User: The target is a response regulator receiver domain-containing protein from Dyadobacter.

Target sequence: MKIPPFEVAIVDDNALVRHATRYMLSNNNINIAFEAENGQDCIEKMQQSSQKPDIIVLDMEMPIMTGFQAAVILKKNWPLTKIIAFSGRDDSESIRDILAAGADFFLSKHSEPAAFISLVRSASGLV

Starting nanobody, numbered sequentially: QVQLQESGGGLVQPGGSLRLSCAASGSSSPMFIMGWYRQAPGKQRELVAAIFVGGTANYADSVKGRFTISRDNAKNTVYLQMNSLKPEDTAVYYCTALQTPWVGQYWGQGTQVTVSS

Backbone model:
């Protein structure tokens, strides 16, 4: 199946994790719209961007503005952008809370890289 | 569990060089990413350099051209060659590693680098 181009934003306060995510996306020929270090940084970049990303990969545990707070704002202001909540906490209660905050999808940080890429492509609405 | 052991810090004059080393023990596989952060007094910890298991390296702009990161996957060890050192490079340097792409981050205890005449 051929996937048309789409853009992904990466939001995570951990610089090494952001580098890993960028590496995975780039190696799979997926365009990166921007990177942000926290929820507030993400909101500011969304406001400044002329073309919104199709998908935001959103870390749920960040300083300044949490992923939960960011998901609420993102869904209210840019409802067409899909949110993949990306969390090291993957118990059923955490997943339930994350989806209730407005995330469209959940992915555990314990997942295999192939599962990450598959979900990103699925979230683009093209599978 | 994984432990990171740094070595190579010290006192050096401006323009001098130091080589930091960090060995990861407690893992049978190479770390996915290894790297170095630094923290100067009163400042937040910042990423200096990182290197993927495949050899791709990334650098902070402030050290590009002066620092070189490398690794030996067989020894699960990362190195930071620091040349043309400046007083603003003075900091505690922390080794860090990610065992898998997104989880399993470990930290060393830190090694002091002081650049002073």

Expert: All structures and binding changes here come from a computational model's assessment of predicted interfaces, not from measurement.

User: If we replace N with Q at binder position 58 and L with D at 98, do we lose affinity?

Expert: Yes, predicted affinity falls sharply. In CDR2, N58 only grazes target R22, while L98 in CDR3 rests against target L16 and V17. The variant cannot be placed reliably, so its contacts are unknown, but a charge on that hydrophobic patch is a plausible cause.

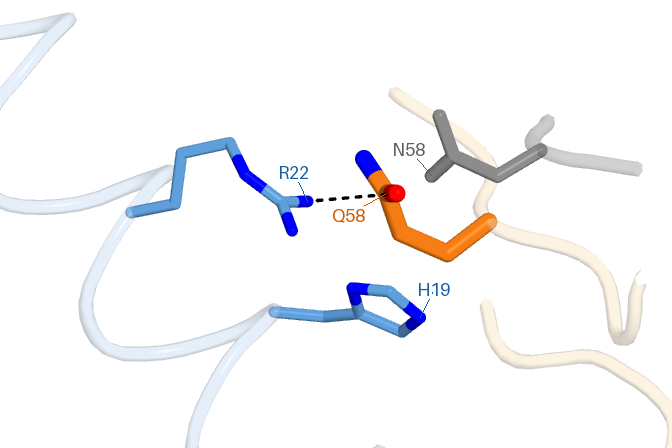
N to Q at position 58 near target H19 and R22, with the old side chain gray, the new orange and the target blue. Dashes in these pictures mark polar contacts in a single prediction; a bond that most other predictions lack is treated as absent in the text.

User: What would you expect from F to Q at position 52 and P to F at 101?

Expert: Expect roughly unchanged binding. F52 lies against target H19, A20 and Y23, and glutamine keeps only Y23. F101 retains proline's contact with target M24 and adds P113, so loss and gain may cancel. The starting design stays.

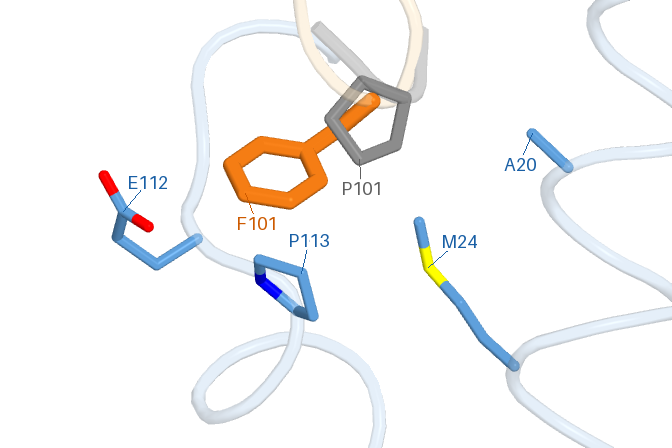
P to F at position 101, with target A20, M24, E112 and P113.

User: How would G to D at position 54 and N to W at 58 change the interaction?

Expert: They would strengthen it, by prediction. G54 has no lasting contact, whereas D54 touches target Y23 and hydrogen-bonds to it. W58 lays its broad ring against target H19, and binder W102 picks up target V17. Either CDR2 replacement could be responsible, and both carry forward in the best design so far.

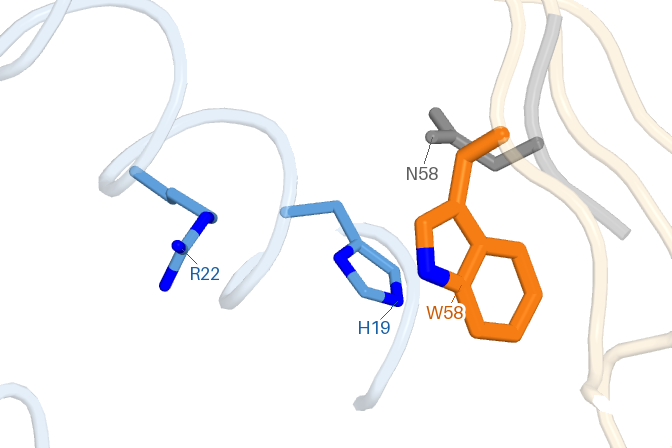
N to W at position 58, with target H19 and R22.

User: Do L to F at position 98 and W to F at 102 reduce binding?

Expert: Yes, they reduce predicted binding. F98 meets target L16 and V17 just as leucine does. W102 nestles among target V17, M24, F86, K109, P113 and F116 and hydrogen-bonds to T21. Phenylalanine lacks the ring NH and loses that bond, V17 and P113, though it gains A20. Binder Y37 also loses its hydrogen bond to the target's L16 backbone.

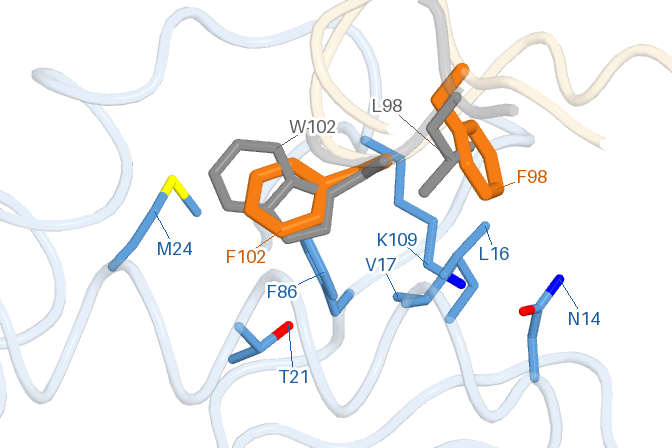
W to F at position 102 and L to F at 98, with target L16, V17, T21, M24 and F86.

User: Are W to N at position 102 and V to E at 103 expected to increase affinity?

Expert: No, a large decrease is expected. Of tryptophan's partners, the small, polar asparagine keeps only target F86. V103 touches target K109 and H110, while glutamate retains just H110 and makes no salt bridge. Emptying a largely hydrophobic pocket probably explains much of the drop.

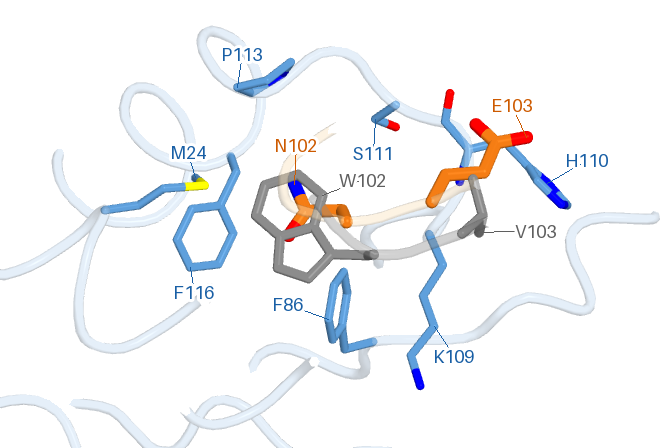
W to N at position 102 and V to E at 103, with target M24, F86, K109 and H110.

User: Could you tell me whether I to L at position 33 and W to N at 58 improve affinity?

Expert: No, modelled affinity drops. Position 33 in CDR1 touches target L16 either way, and asparagine still reaches target H19. The contacts don't explain the loss, though asparagine offers less surface than tryptophan.

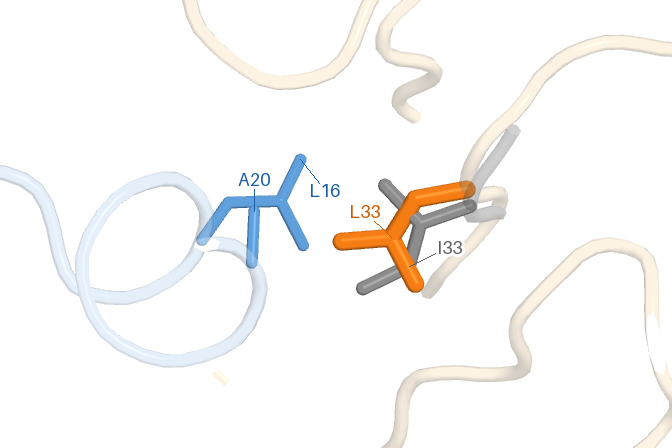
I to L at position 33, with target L16 and A20.

User: If we make A to E at position 50 and W to F at 102, do we lose affinity?

Expert: No, predicted affinity is about the same. A50 only brushes target L16, but E50 lies against target H19 and hydrogen-bonds to it. F102 gives up the T21 bond and target V17, M24 and P113. The new CDR2 bond may offset those losses, but neither replacement is kept.

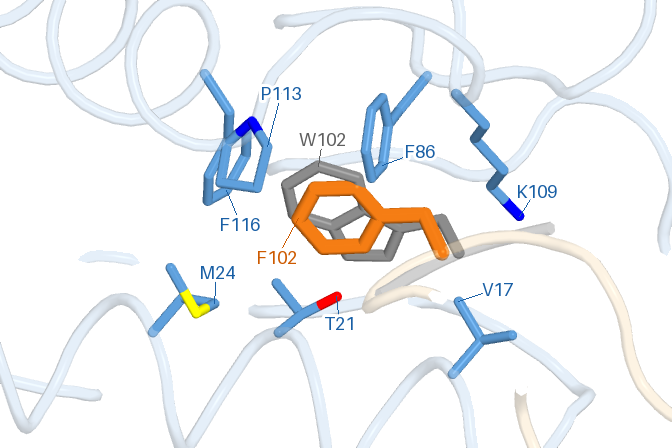
W to F at position 102, with target V17, T21, M24, F86 and P113.

User: What would you expect from F to L at position 52 and D to Y at 54?

Expert: Expect binding to stay about level. L52 keeps target Y23 but leaves H19 and A20, and Y54 rests on Y23 without aspartate's hydrogen bond. The contacts suggest a loss, so they don't explain this tie. The best design so far stands.

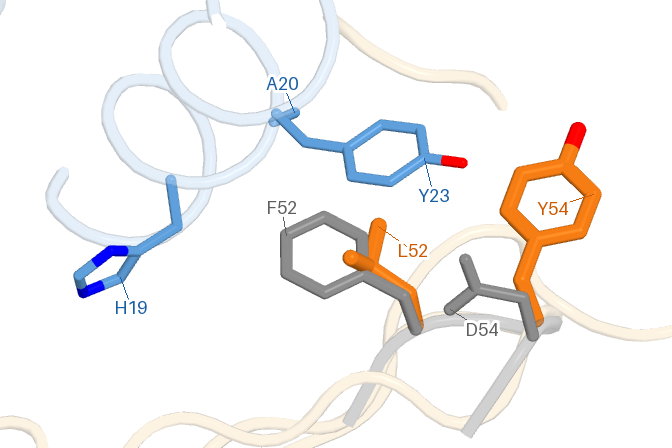
F to L at position 52 and D to Y at 54, with target H19, A20 and Y23.

User: How would T to F at position 96 and A to I at 97 change the interaction?

Expert: They would weaken it greatly in the model, which finds no trustworthy bound arrangement. At the base of CDR3, T96 touches target L16 and A97 just skims it. Bulkier side chains may crowd L16 or distort the loop.

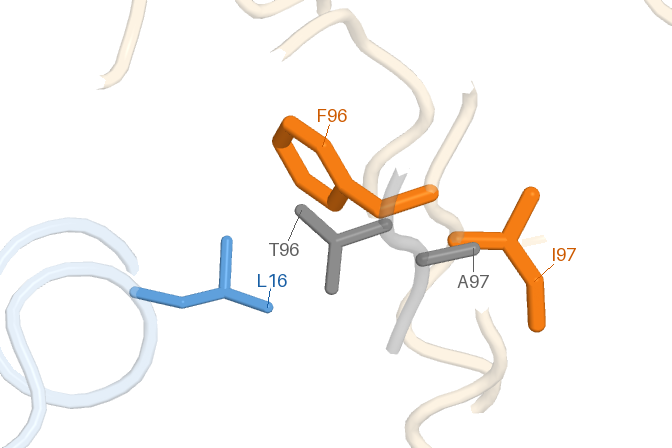
T to F at position 96 and A to I at 97, with target L16.

User: Do I to H at position 33 and T to R at 100 reduce binding?

Expert: No, they increase predicted binding. H33 keeps isoleucine's contact with target L16 and adds packing and a hydrogen bond with H19. T100 has no stable partner, whereas the long, positive R100 forms a salt bridge with target E112 and a hydrogen bond to the H110 backbone. Both plausibly help, and both join the best design so far.

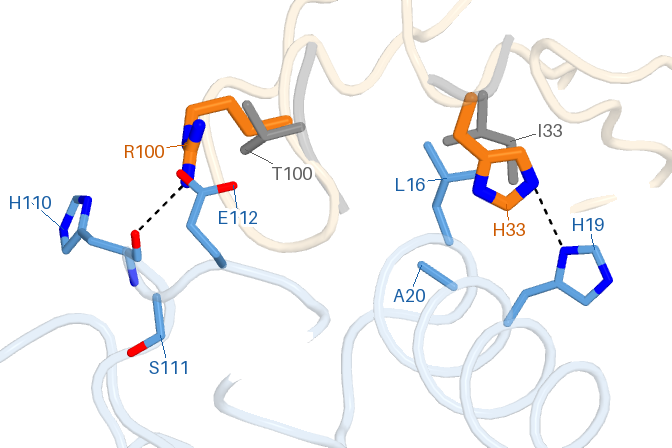
I to H at position 33 and T to R at 100, with target L16, H19, H110 and E112.

User: Are L to H at position 98 and W to Y at 102 expected to increase affinity?

Expert: No, a steep decrease is expected. The more polar H98 holds target L16 but loses V17. Y102 gains target A20 but loses M24, P113, F116 and the T21 hydrogen bond, so its hydroxyl apparently cannot stand in for tryptophan's NH.

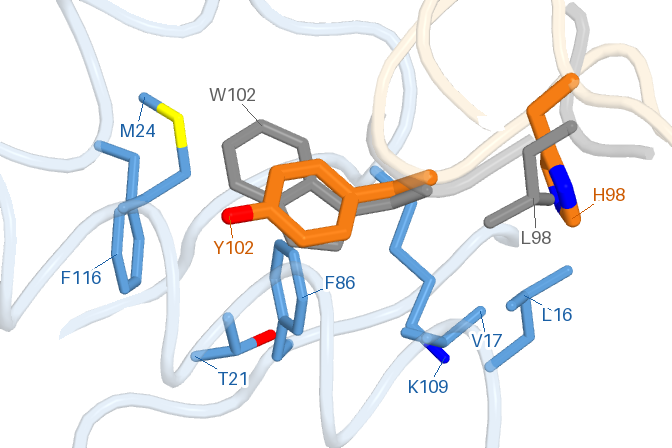
W to Y at position 102 and L to H at 98, with target L16, V17, T21, M24 and F116.

User: Could you tell me whether S to R at position 29 and A to P at 57 improve affinity?

Expert: Yes, computed affinity improves. Neither position, in CDR1 and CDR2 respectively, contacts the target consistently before or after. Binder H33 even stops packing against target H19, and binder L47 and T96 ease off target L16. Proline might stiffen CDR2, but the contacts don't explain the gain. This becomes the best design so far.

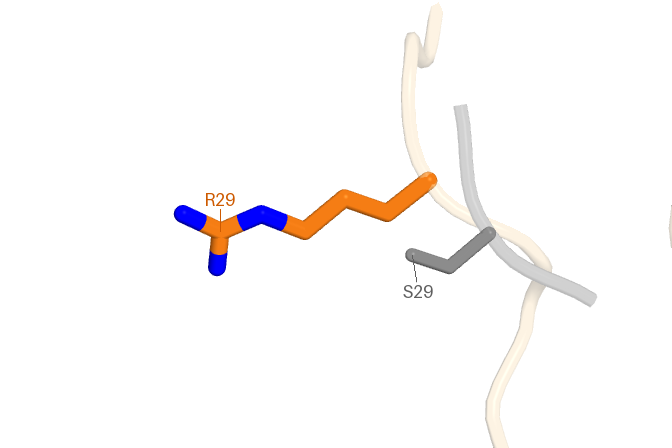
S to R at position 29, with no target residue close enough to draw.

User: If we make S to T at position 28 and M to L at 31, do we lose affinity?

Expert: Yes, predicted affinity falls. Neither CDR1 position engages the target, with old or new side chains. Binder H33 regains target H19 and binder L47 regains target L16, so the contacts leave the decline unexplained.

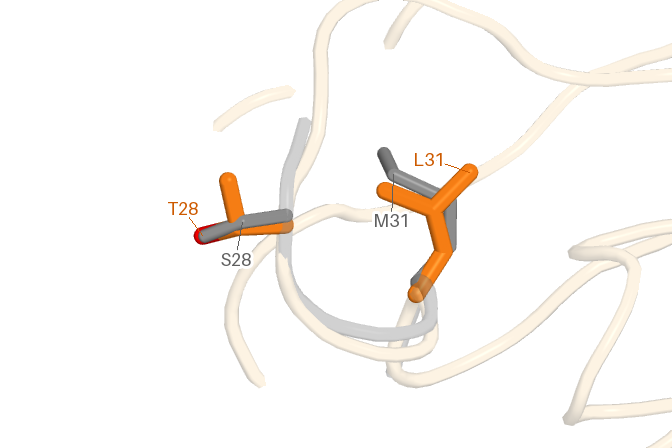
S to T at position 28 and M to L at 31, with no target residue near enough to show.

User: What would you expect from Q to L at position 99 and G to P at 104?

Expert: Expect weaker binding, likely. Neither CDR3 position holds a target contact in either form. Binder W102 loses target M24, although binder L47 and T96 regain target L16. Swapping flexible glycine for rigid proline may shift the loop that presents the tryptophan.

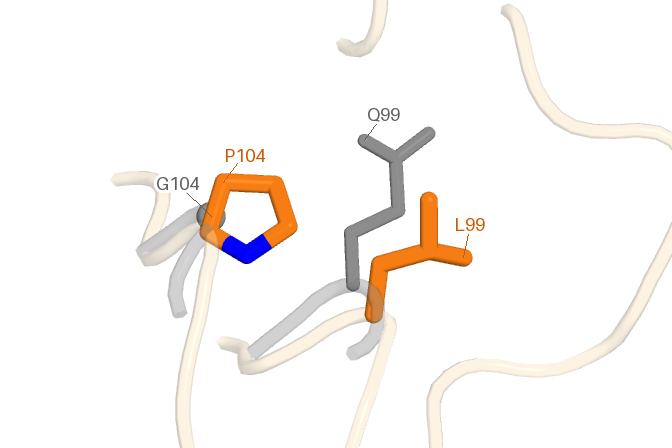
Q to L at position 99 and G to P at 104, with no target residue within drawing range.

User: How would H to I at position 33 and W to F at 102 change the interaction?

Expert: They are predicted to weaken it substantially. H33 now sits against target A20 and Y23, and isoleucine trades these for L16. F102 loses the T21 hydrogen bond and target V17, E112 and P113, while binder F52 slips off target H19. The cost may be shared between both sites.

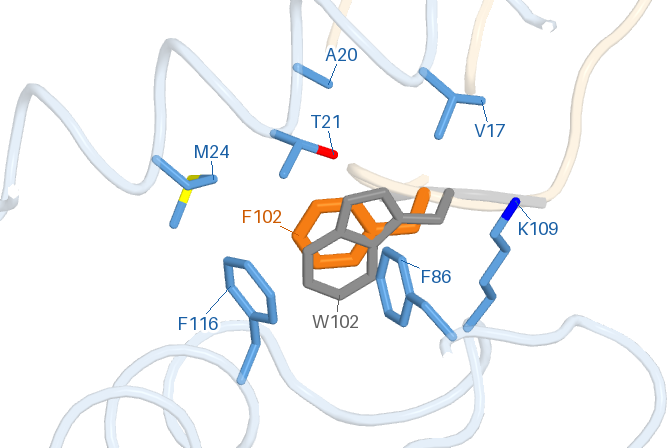
W to F at position 102, with target V17, T21, M24, F86 and F116.

User: Do T to V at position 96 and W to Y at 102 reduce binding?

Expert: Yes, they reduce predicted binding severely. V96 presses on target L16, which threonine now only grazes. Y102 keeps target M24, F86, K109 and F116 but loses V17, E112, P113 and the T21 bond, probably outweighing that added contact.

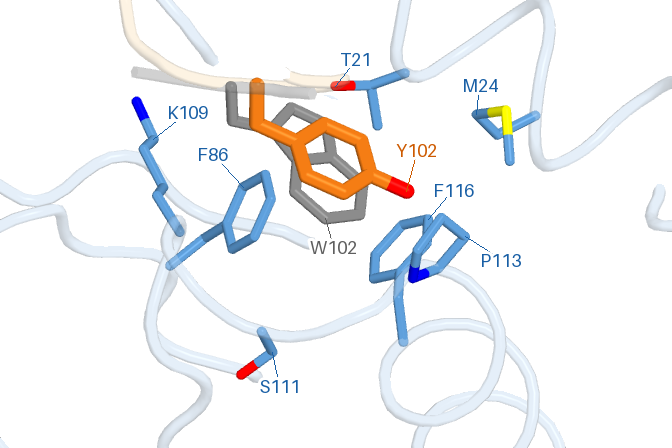
W to Y at position 102, with target T21, M24, F86, K109 and P113.

User: Which design is best overall, and what does this target want?

Expert: The best carries R29, H33, D54, P57, W58 and R100. It is predicted to bind far better than the start, with a confidently modelled interface.

Final sequence: QVQLQESGGGLVQPGGSLRLSCAASGSSRPMFHMGWYRQAPGKQRELVAAIFVDGTPWYADSVKGRFTISRDNAKNTVYLQMNSLKPEDTAVYYCTALQRPWVGQYWGQGTQVTVSS

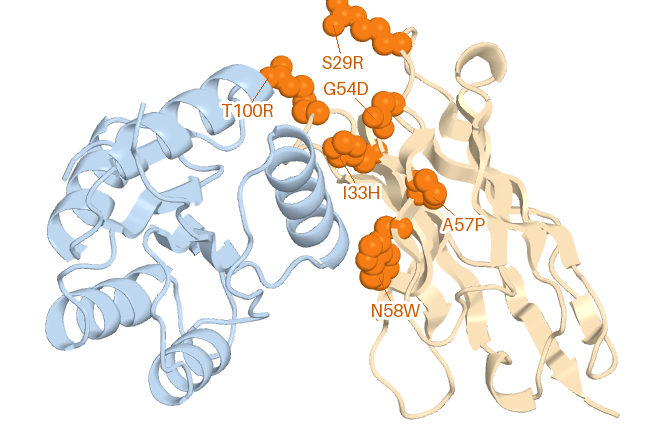
The final complex, with the target pale blue, the binder pale orange and the changed side chains as orange spheres.

Replacements always come in pairs, so individual credit is inferred. The predictions chiefly favor tryptophan at binder position 102, filling the pocket around target M24, F86 and F116 and bonding to T21. Every variant lacking it fares worse, except for the tie that includes E50. Around it, they favor hydrophobic L98 against target L16 and V17, V103 against target K109 and H110, and positive R100 reaching target E112.

Along the target helix bearing H19, A20 and Y23, they favor rings at binder positions 33 and 58 and a hydrogen-bond acceptor at 54, while 52 tolerates some variation. Binder Y37 bonds to the target's A15 and L16 backbone, and binder Q105 to target N14. R29 and P57 are favored together, without a clear contact explanation.

The predictions argue against shrinking 102, making 98 polar or charged, adding bulk at 96 and 97 together, and assuming that loop positions without target contacts are free to change.